# Reading Mutants of a Nanobody Against a DUF4871 Domain-Containing Protein

Target, DUF4871 domain-containing protein from Bacillales: MKKIILCLFLIGMLVGCSEKTETVKKEDWEVSPTFNIPVTFGDGTKGEYVLVGEEGRIGFLVGSGKEGEAEAQPIIAGKGNKYMWHFWGEKEEFEGNLKVVGINEKGEEYKVLIKDMGMSNNDKVWEYPNVGISPNNGADTHVPSGMEFPTEGLWKLNVYIGDKLFGEIIVNVEES

Starting nanobody, numbered sequentially along the chain: EVQLVESGGGLVQAGGSLRLSCVASGIISDDLYLAWYRQPPGNERDWVATIWGSDTFYADSVKGRFTVSRDNAKNTLYLQMNSLEPEDTATYYCWDYWRNIWGQGTLVTVSS

In silico complex, binder last:
């Protein structure tokens, strides 16, 4: 019977063994802001992409600046779509896989990345094999993705590169 | 198994043009994420251009000079390179992101 390890954990120590660390606080879910990044389109014209996320760190494209898409477009439940990720950071932070864990309001974890969109059966996966270094649109790298959210409501995306948390994004997914 | 083979490299004078090809042994579709990278002598491999569906993306150093395209009937990815500069000298590779497959490369040398 091992009974003391908790007593060696000094924090908050008070005494006695804390039976468990109190702990999981209910998160305050606020939808992540959108922000714009300047782009030059292939025909040489200038425009802006609309991203959702944390400016200067992480975001994915929700508005392409093309006709009719100059504003953020809704994310619709049950509908797969292309979302281009943009990351800002040091090159060493881009080593490894891209993993995205979708968490619904009940705290349930879902795969949201679509494997190989359009090439096979569009199964969902936890991760893509490489982030890589491809600076684009002022970001230090970018990664294509397909994503689909199974239900409407608030969703938290925990985004990992090389098994290290890179950032979190909260979106509202609309009913189809 | 899918394999990618680049061709079309060679020696060209500055200001000239070349078209590179990347032939796949499997089917290329509009939904594939396909890219060109280049490795200048003695340097790291740098991203050049990407095609995914109808969308194309270019590194700043090549915008307006290079055009990526594909021909699905021929299972071929292309890179049209115009207004070549000596700094474009590199081995050029094509890459299939979803399968993580690289070609063996084709050398482009741009002389002044």
């Amino acid at each position: 019977m091992k009974k003391i390890i908790l007593c060696l954990f000094l924090i908050g120590m008070l005494v006695g063994c804390s039976e468990k660390t109190e702990t999981v606080k209910k998160e305050d879910w606020e939808v992540s802001p959108t922000f714009n990044i300047p782009v030059t389109f292939g025909d040489g014209t200038k425009g802006e992409y609309v991203l959702v996320g944390e400016e200067g760190r992480i975001g994915f494209l929700v508005g392409s600046g093309k006709e009719g898409e100059a504003e953020a477009q809704p994310i619709i439940a049950g509908k797969g779509n292309k979302y281009m990720w943009h990351f800002w950071g040091e090159k060493e932070e881009f080593e490894g896989n891209l993993k995205v864990v979708g968490i619904n309001e009940k705290g349930e974890e879902y795969k949201v990345l679509i494997k190989d969109m359009g090439m096979s059966n569009n199964d969902k996966v936890w991760e893509y094999p490489n982030v890589g270094i491809s600076p684009n649109n002022g970001a230090d790298t970018h990664v294509p993705s397909g994503m689909e959210f199974p239900t409407e409501g608030l969703w938290k995306l925990n985004v990992y590169i090389g098994d290290k948390l890179f950032g979190e994004i909260i979106v509202n997914v609309e009913e189809s | 198994e899918v394999q990618l083979v680049e061709s079309g490299g060679g020696l060209v004078q500055a200001g000239g043009s070349l078209r590179l090809s990347c032939v796949a042994s499997g089917i290329i579709s509009d939904d594939l994420y396909l890219a060109w990278y280049r490795q200048p002598p003695g340097n790291e491999r740098d991203w050049v251009a990407t095609i995914w569906g109808s969308d194309t993306f270019y590194a700043d150093s090549v915008k307006g000079r290079f055009t990526v395209s594909r021909d699905n009937a021929k299972n071929t990815l292309y890179l049209q390179m115009n207004s070549l500069e000596p700094e474009d000298t590199a081995t050029y590779y094509c890459w299939d992101y979803w399968r993580n497959i690289w070609g063996q490369g084709t050398l482009v040398t741009v002389s002044s």

The structures and binding outcomes below are all computed: they are a prediction model's reasonable guesses, and none has been measured.

1. Q: Might the Tyr33→His/Gly53→Tyr mutant be expected to bind the target more poorly? A: No; it should bind better, and it becomes the best design so far. In CDR1, His33 keeps Tyr33's packing against target Pro144. In CDR2, Gly53 hardly meets the target, whereas Tyr53 packs against its Gly118 and Met119. The added aromatic surface probably helps, though the two substitutions are not separated. One blemish is binder Asp31, now close to target Asp116, which carries the same charge.

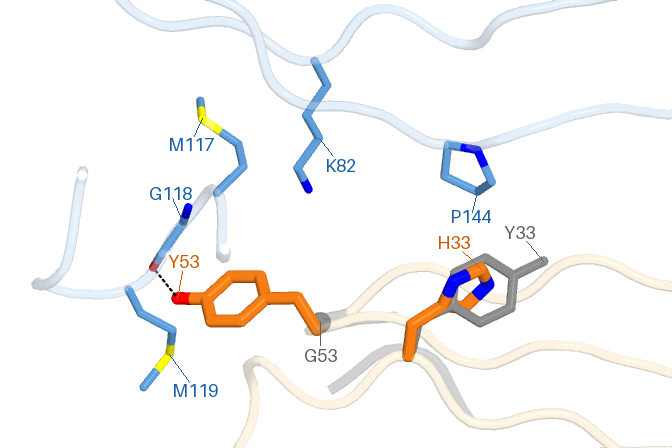
Close-up of Tyr33→His/Gly53→Tyr, with old side chains gray, new ones orange and target residues blue, including Lys82, Gly118, Met119 and Pro144. Each close-up shows one of several predicted models, with close polar atoms joined by dashes; some don't hold up in repeat predictions, and the text doesn't count them.

2. Q: Weaker or stronger: the binder with Tyr97→Ile/Trp98→Ala/Asn100→Lys? A: Much weaker, by prediction, so the best design so far stays. All three sites are in CDR3. Tyr97 packs on target Tyr128 and Asn130 and hydrogen-bonds to Asn130's backbone, Trp98 packs on Lys115, Tyr128 and Pro129, and Asn100 hydrogen-bonds to Asn130. For the mutant, the model finds no placement it trusts. Losing two aromatic rings and a small polar group together plausibly strips this loop of its grip.

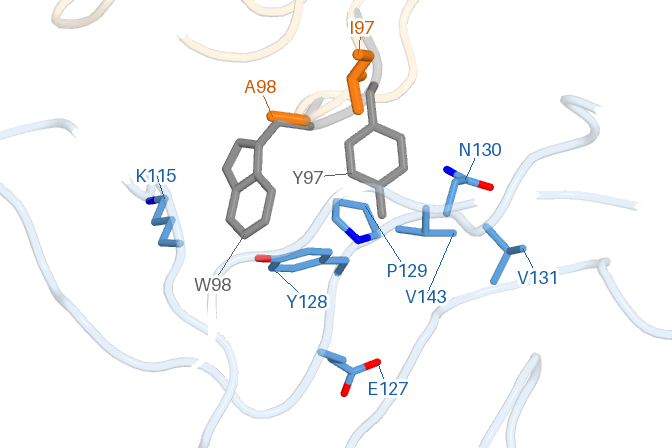
Close-up of Tyr97→Ile/Trp98→Ala/Asn100→Lys, laid onto the earlier design's pose, near target Lys115, Tyr128, Pro129 and Asn130.

3. Q: Assess whether the Trp52→Met/Asn100→Arg mutant is likely to gain or lose affinity for the target. A: Likely to lose a great deal of affinity; the best design so far is kept. Trp52, in CDR2, packs on target Pro144 and Ser145, while Asn100 bonds to and packs on Asn130. Neither replacement gets a reliable pose. Met lacks Trp's flat aromatic surface, and Arg is larger than Asn and charged, so either could be at fault.

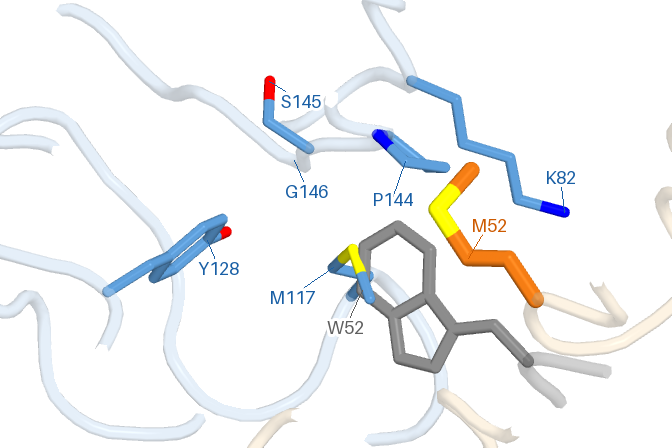
Close-up of Trp52→Met, from the mutant that also carries Asn100→Arg, near target Tyr128, Pro144 and Ser145.

4. Q: Assume Asp55→Met/Tyr97→Pro were introduced. Is binding to the target predicted to drop? A: Yes, predicted to drop, and the mutant is set aside. Asp55, in CDR2, forms a salt bridge with target Lys82; Met55 still packs there but has no charge to offer. Pro97 keeps a hydrogen bond to Asn130 through its own backbone, but Tyr97's packing on Tyr128 and Asn130 is gone. Binder Trp95 gains packing on Gly132, which apparently does not make up for this.

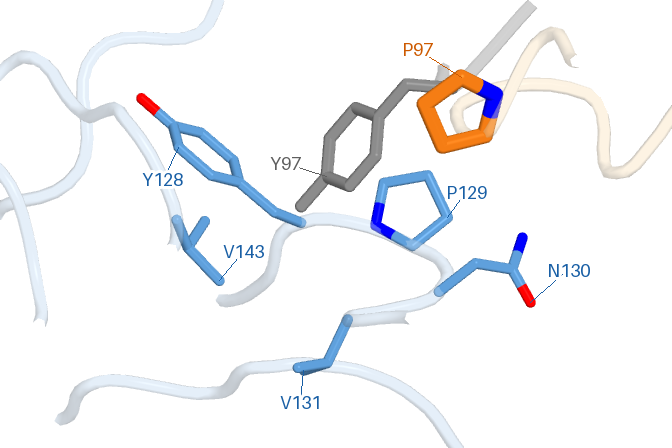
Close-up of Tyr97→Pro, from the mutant that also carries Asp55→Met, near target Tyr128, Pro129 and Asn130.

5. Q: Might the Trp52→Leu/Asn100→Gln mutant be expected to bind the target more poorly? A: Yes, much poorer binding is expected, and the best design so far remains. Trp52's packing on target Pro144 and Ser145 and Asn100's contacts with Asn130 are both put at risk, and no dependable pose emerges. Leu is greasy but not aromatic. Gln keeps Asn's chemistry in a longer side chain, so length may matter at 100, but the pair cannot settle that.

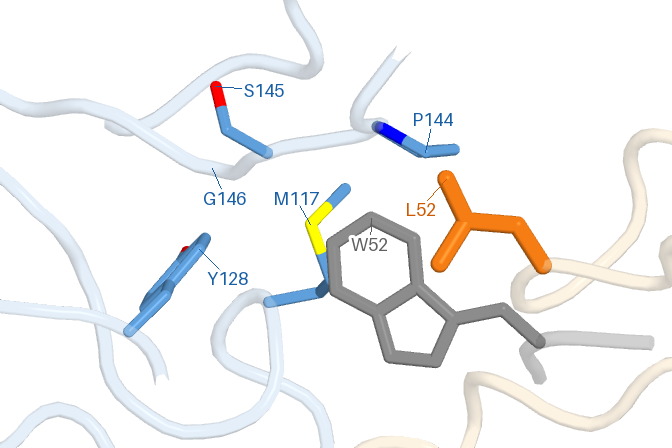
Close-up of Trp52→Leu, from the mutant that also carries Asn100→Gln, near target Tyr128, Pro144 and Ser145.

6. Q: Weaker or stronger: the binder with Trp52→Asn/Trp98→Val? A: Much weaker, by prediction, and not carried forward. The binder shifts to a different pose. Asn52 now hydrogen-bonds to the backbone of target Gly107 and packs on Glu109, while Val98 makes only marginal contact with Glu109. The former packing of Trp52 on Pro144 and Ser145, and of Trp98 on Lys115, Tyr128 and Pro129, is lost. Two large aromatic side chains probably help hold the original pose.

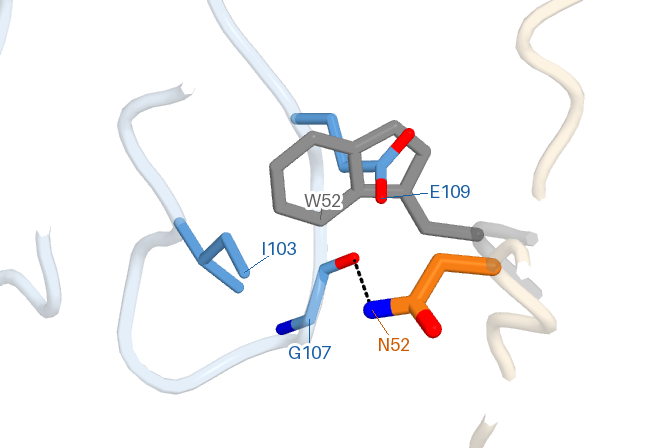
Close-up of Trp52→Asn, from the mutant that also carries Trp98→Val, with the old binder laid onto the new pose, near target Ile103, Gly107 and Glu109.

7. Q: Assess whether the Tyr53→Phe/Tyr97→Glu/Asn100→Leu mutant is likely to gain or lose affinity for the target. A: Likely to lose much of it, so the best design so far stands. Before the change, Tyr53 packs on target Gly118 and Met119, and Tyr97 and Asn100 both engage Asn130. Afterward the model offers no trustworthy pose. Phe53 is a mild change; trading an aromatic for a charge at 97, or a polar group for a greasy one at 100, seems likelier to hurt.

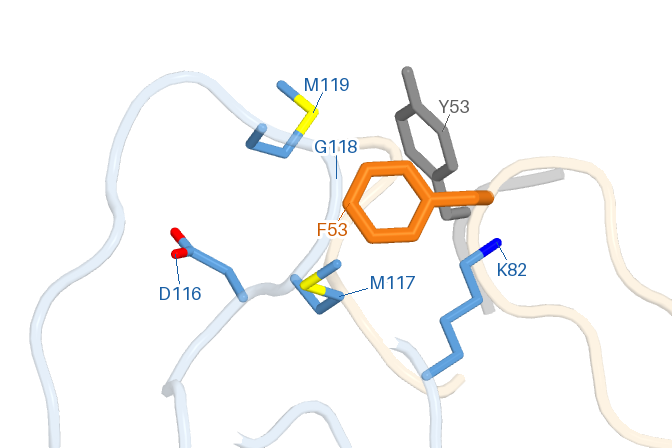
Close-up of Tyr53→Phe, from the mutant that also carries Tyr97→Glu/Asn100→Leu, laid onto the earlier design's pose, near target Lys82, Gly118 and Met119.

8. Q: Assume Trp95→Ile/Tyr97→Ser were introduced. Is binding to the target predicted to drop? A: Yes, predicted to drop a long way, and the mutant is dropped too. Trp95, in CDR3, packs on target Asn130, but Ile95 holds no steady contact. Ser97 hydrogen-bonds to Asn130 through its backbone, without Tyr97's packing. Neighboring Trp98 also loses Lys115. The smaller side chains probably leave too little surface against the target.

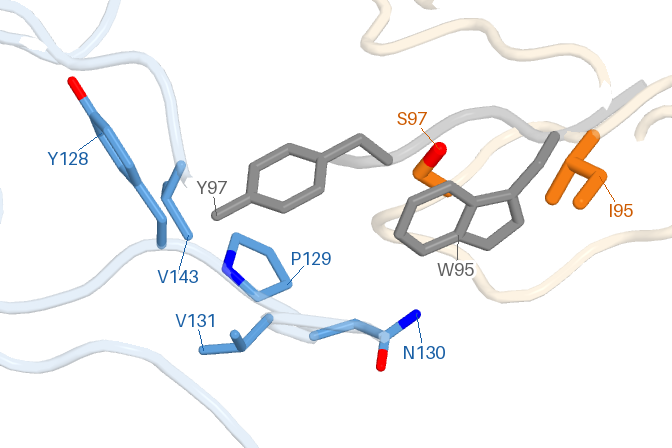
Close-up of Trp95→Ile/Tyr97→Ser near target Tyr128, Pro129 and Asn130.

9. Q: Might the Tyr53→Gly/Tyr97→Gln mutant be expected to bind the target more poorly? A: No; it should bind better, and it becomes the best design so far. Gly53, the starting residue restored, gives up the packing on target Gly118 and Met119. Gln97 packs on Asn130 and hydrogen-bonds to it through both backbone and side chain, while His33 gains contacts with Tyr128 and the backbone of Pro144. Gln's polar side chain plausibly suits this spot, though the pair shares the credit.

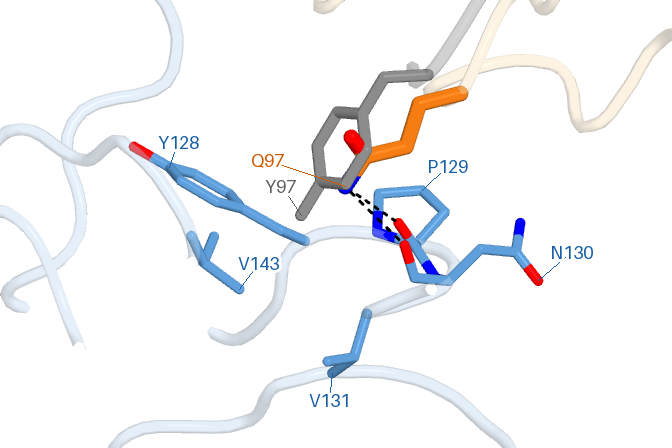
Close-up of Tyr97→Gln, from the mutant that also carries Tyr53→Gly, near target Tyr128, Asn130 and Val131.

10. Q: Weaker or stronger: the binder with Asp55→Tyr/Trp95→Asp? A: Much weaker, by prediction, leaving the best design so far in place. The pose changes: Tyr55 packs on target Tyr49, Leu61, Gly63 and Ser64 instead of Asp55 pairing with Lys82. Asp95 touches nothing steadily where Trp95 had packed on Asn130. Losing a matched charge and a large aromatic together may be what frees the binder to move.

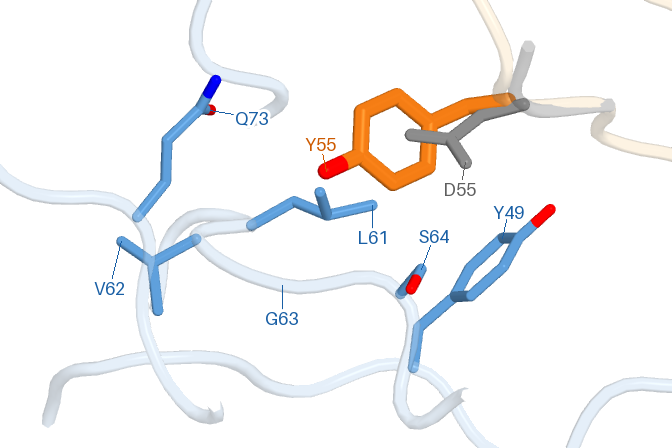
Close-up of Asp55→Tyr, from the mutant that also carries Trp95→Asp, with the old binder laid onto the new pose, near target Tyr49, Leu61, Gly63 and Ser64.

11. Q: Assess whether the Gln97→Gly/Asn100→Arg mutant is likely to gain or lose affinity for the target. A: Likely to lose affinity heavily; nothing is carried forward. Gln97's hydrogen bonds and packing, and Asn100's packing, all fall on target Asn130. The mutant has no pose the model trusts. Gly has no side chain to bond or pack with, and Arg brings bulk and charge, but their shares of the loss remain unknown.

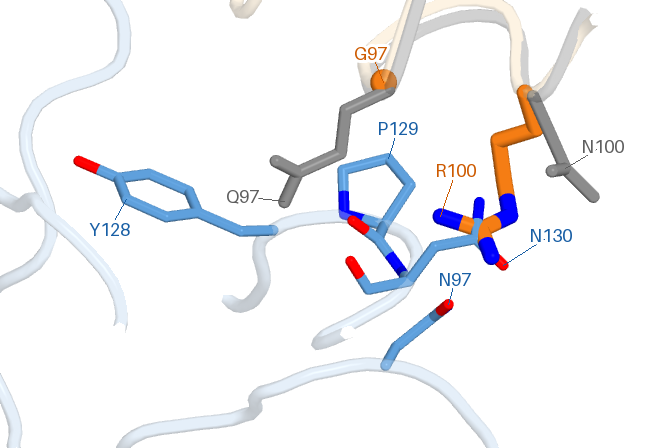
Close-up of Gln97→Gly/Asn100→Arg, laid onto the earlier design's pose, near target Tyr128, Pro129 and Asn130.

12. Q: Assume Asp31→Tyr/Asp55→Gly were introduced. Is binding to the target predicted to drop? A: Yes, predicted to drop, so the best design so far is unchanged. Asp31 packs on target Lys115 and Asp116, while Tyr31 finds no steady partner. Gly55 cannot replace Asp55's salt bridge with Lys82, a likely cost. His33 also loses its contacts with Pro144.

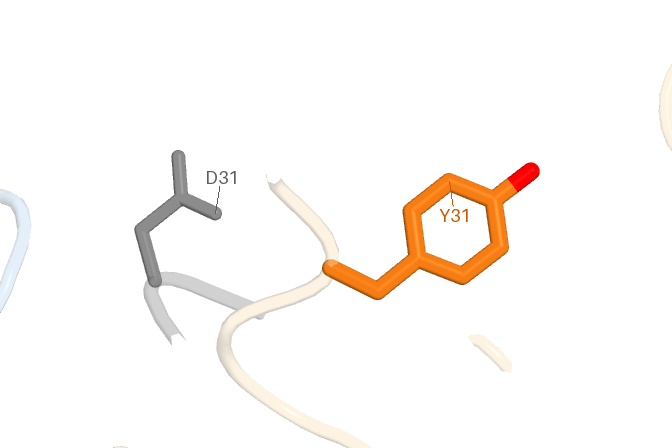
Close-up of Asp31→Tyr, from the mutant that also carries Asp55→Gly, with the old binder laid onto the new pose and no target residue close enough to be drawn.

13. Q: Might the Asp31→Leu/Leu32→Trp/Trp52→Phe mutant be expected to bind the target more poorly? A: No; it should bind better, and it is the new best design so far. Leu31 loses Asp31's contacts, but Trp32 now packs on target Lys115, Asp116 and Met119, where Leu32 had no steady contact. Phe52 stays on Pro144 and Ser145, trading Met117 for Tyr128. His33 loses Tyr128 and its bond to Pro144's backbone. The larger aromatic at 32 is a plausible source of the gain, but the three substitutions are untested apart.

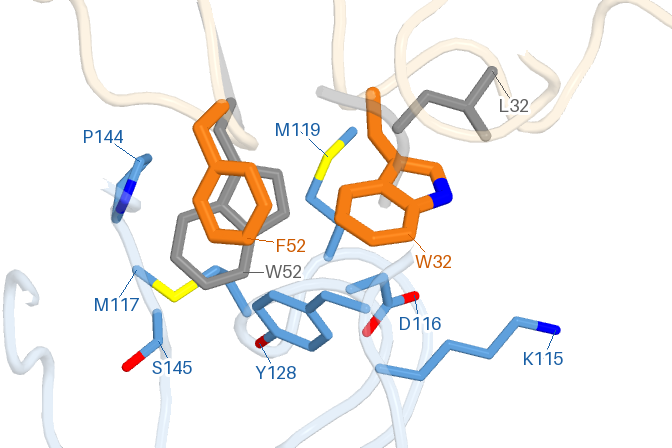
Close-up of Leu32→Trp/Trp52→Phe, from the mutant that also carries Asp31→Leu, near target Lys115, Asp116, Met119, Tyr128 and Pro144.

14. Q: Weaker or stronger: the binder with Phe52→Leu/Ser54→Thr/Phe57→Ile? A: Much weaker, by prediction, and set aside. Leu52 keeps target Pro144 but loses Tyr128 and Ser145. Ile57, also in CDR2, holds Met84 and Pro144 and even adds His142, and position 54 makes only marginal contact either way. Losing aromatic character at 52 may matter, yet these modest contact changes do not fully explain so large a fall.

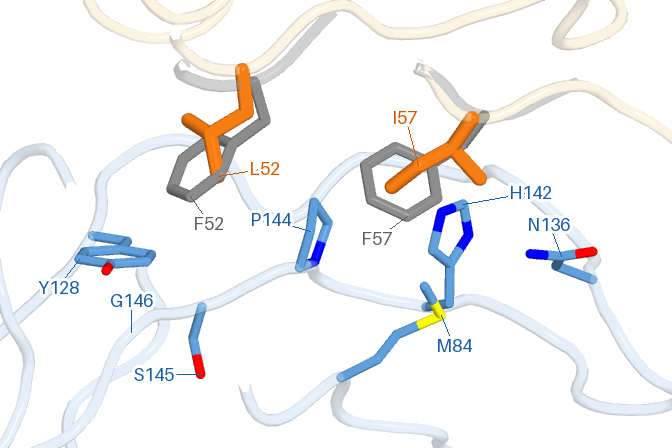
Close-up of Phe52→Leu/Phe57→Ile, from the mutant that also carries Ser54→Thr, near target Met84, Tyr128, His142 and Pro144.

15. Q: Assess whether the Phe52→Met/Arg99→Leu mutant is likely to gain or lose affinity for the target. A: Likely to lose much affinity, so the best design so far holds. Met52 keeps target Pro144 and Ser145 but loses Tyr128, perhaps for want of an aromatic ring. Position 99 has no steady contact before or after. Gln97's side chain switches a hydrogen bond from Val131's backbone to Pro129's. The contacts alone do not account for the size of the drop.

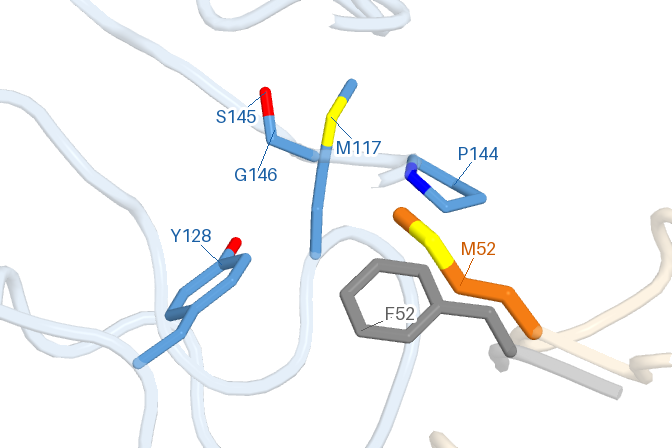
Close-up of Phe52→Met, from the mutant that also carries Arg99→Leu, near target Met117, Tyr128, Pro144 and Ser145.

16. Q: Assume Phe52→Met/Trp95→Thr were introduced. Is binding to the target predicted to drop? A: Yes, predicted to drop far, and the mutant is not kept. Met52 retains only target Pro144. Thr95 loses Trp95's packing on Asn130 and Gly132, and Asn100 slips off Asn130 as well. Thr is probably too small to cover the surface that Trp covers.

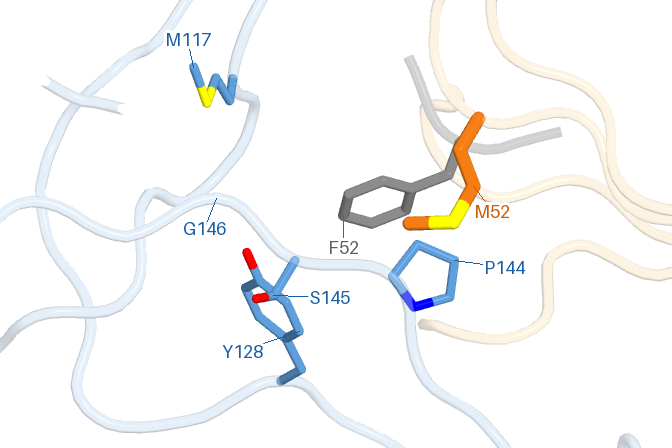
Close-up of Phe52→Met, from the mutant that also carries Trp95→Thr, near target Met117, Tyr128, Pro144 and Ser145.

17. Q: Might the Ser54→Phe/Asp55→His/Tyr58→Thr mutant be expected to bind the target more poorly? A: Yes, poorer binding is expected, and the best design so far is retained. Phe54 gains packing on target Met119, and His55 packs on Lys82 and Met117, but the Asp55 salt bridge with Lys82 disappears. Position 58 barely reaches Asn136 either way, and binder Lys63 gains Gly42. The lost charge pairing probably outweighs the added packing.

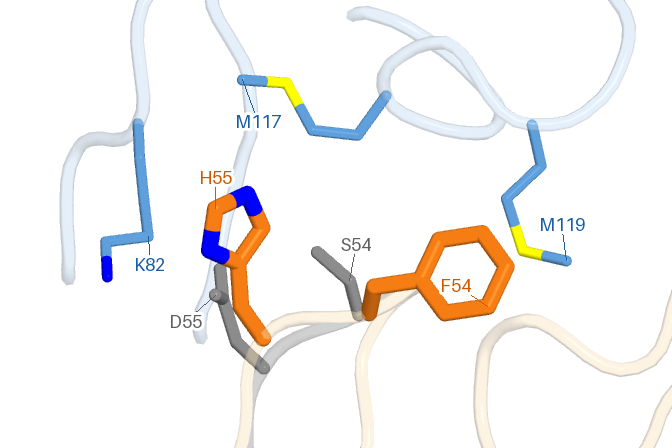
Close-up of Ser54→Phe/Asp55→His, from the mutant that also carries Tyr58→Thr, near target Lys82, Met117 and Met119.

The overall best is the mutant from trial 13, predicted to bind far better than the starting nanobody. It differs from the start at positions 31, 32, 33, 52 and 97.

Final nanobody: EVQLVESGGGLVQAGGSLRLSCVASGIISDLWHLAWYRQPPGNERDWVATIFGSDTFYADSVKGRFTVSRDNAKNTLYLQMNSLEPEDTATYYCWDQWRNIWGQGTLVTVSS

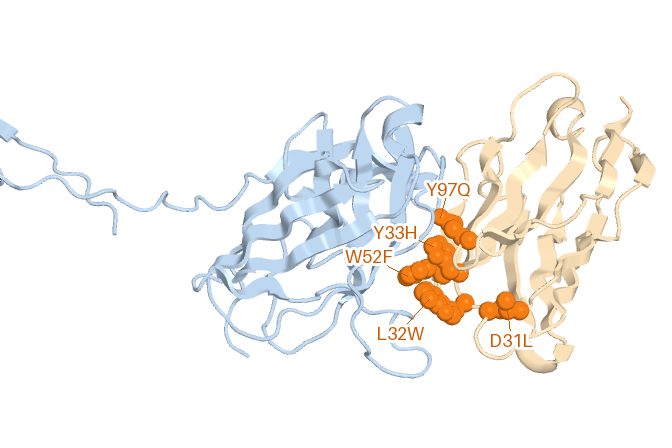
The whole final complex, with the target pale blue, the binder pale orange and the side chains that differ from the start shown as orange spheres.

What this target wants from a binder, as far as the predictions go, is aromatic packing combined with a few well-placed polar contacts. At 52 they favor an aromatic, Trp or Phe, against target Pro144 and Ser145; Met, Leu and Asn all appear in weaker mutants. In CDR3 they favor keeping Trp95 by Asn130 and Gly132, and Trp98 by Lys115, Tyr128 and Pro129. Every smaller replacement tried there coincides with a large predicted loss, though always alongside other substitutions.

Around target Asn130, the predictions favor Gln at 97 and Asn at 100. Changes at 100 always fare badly but are never tested alone. At 55 they favor Asp, whose negative charge pairs with Lys82; Met, Gly, His and Tyr all come with poorer predicted binding. A Trp at 32 looks useful beside Lys115, Asp116 and Met119, while position 53 seems to tolerate Gly.

Phe57, on Met84 and Pro144, is less certain, since its one replacement keeps its contacts. Tyr37, Glu44 and Trp47 also touch the target in the final model but are never varied, so keeping them is simply the cautious choice. The main things to avoid are non-aromatic side chains at 52, small ones at 95 and 98, and loss of the negative charge at 55.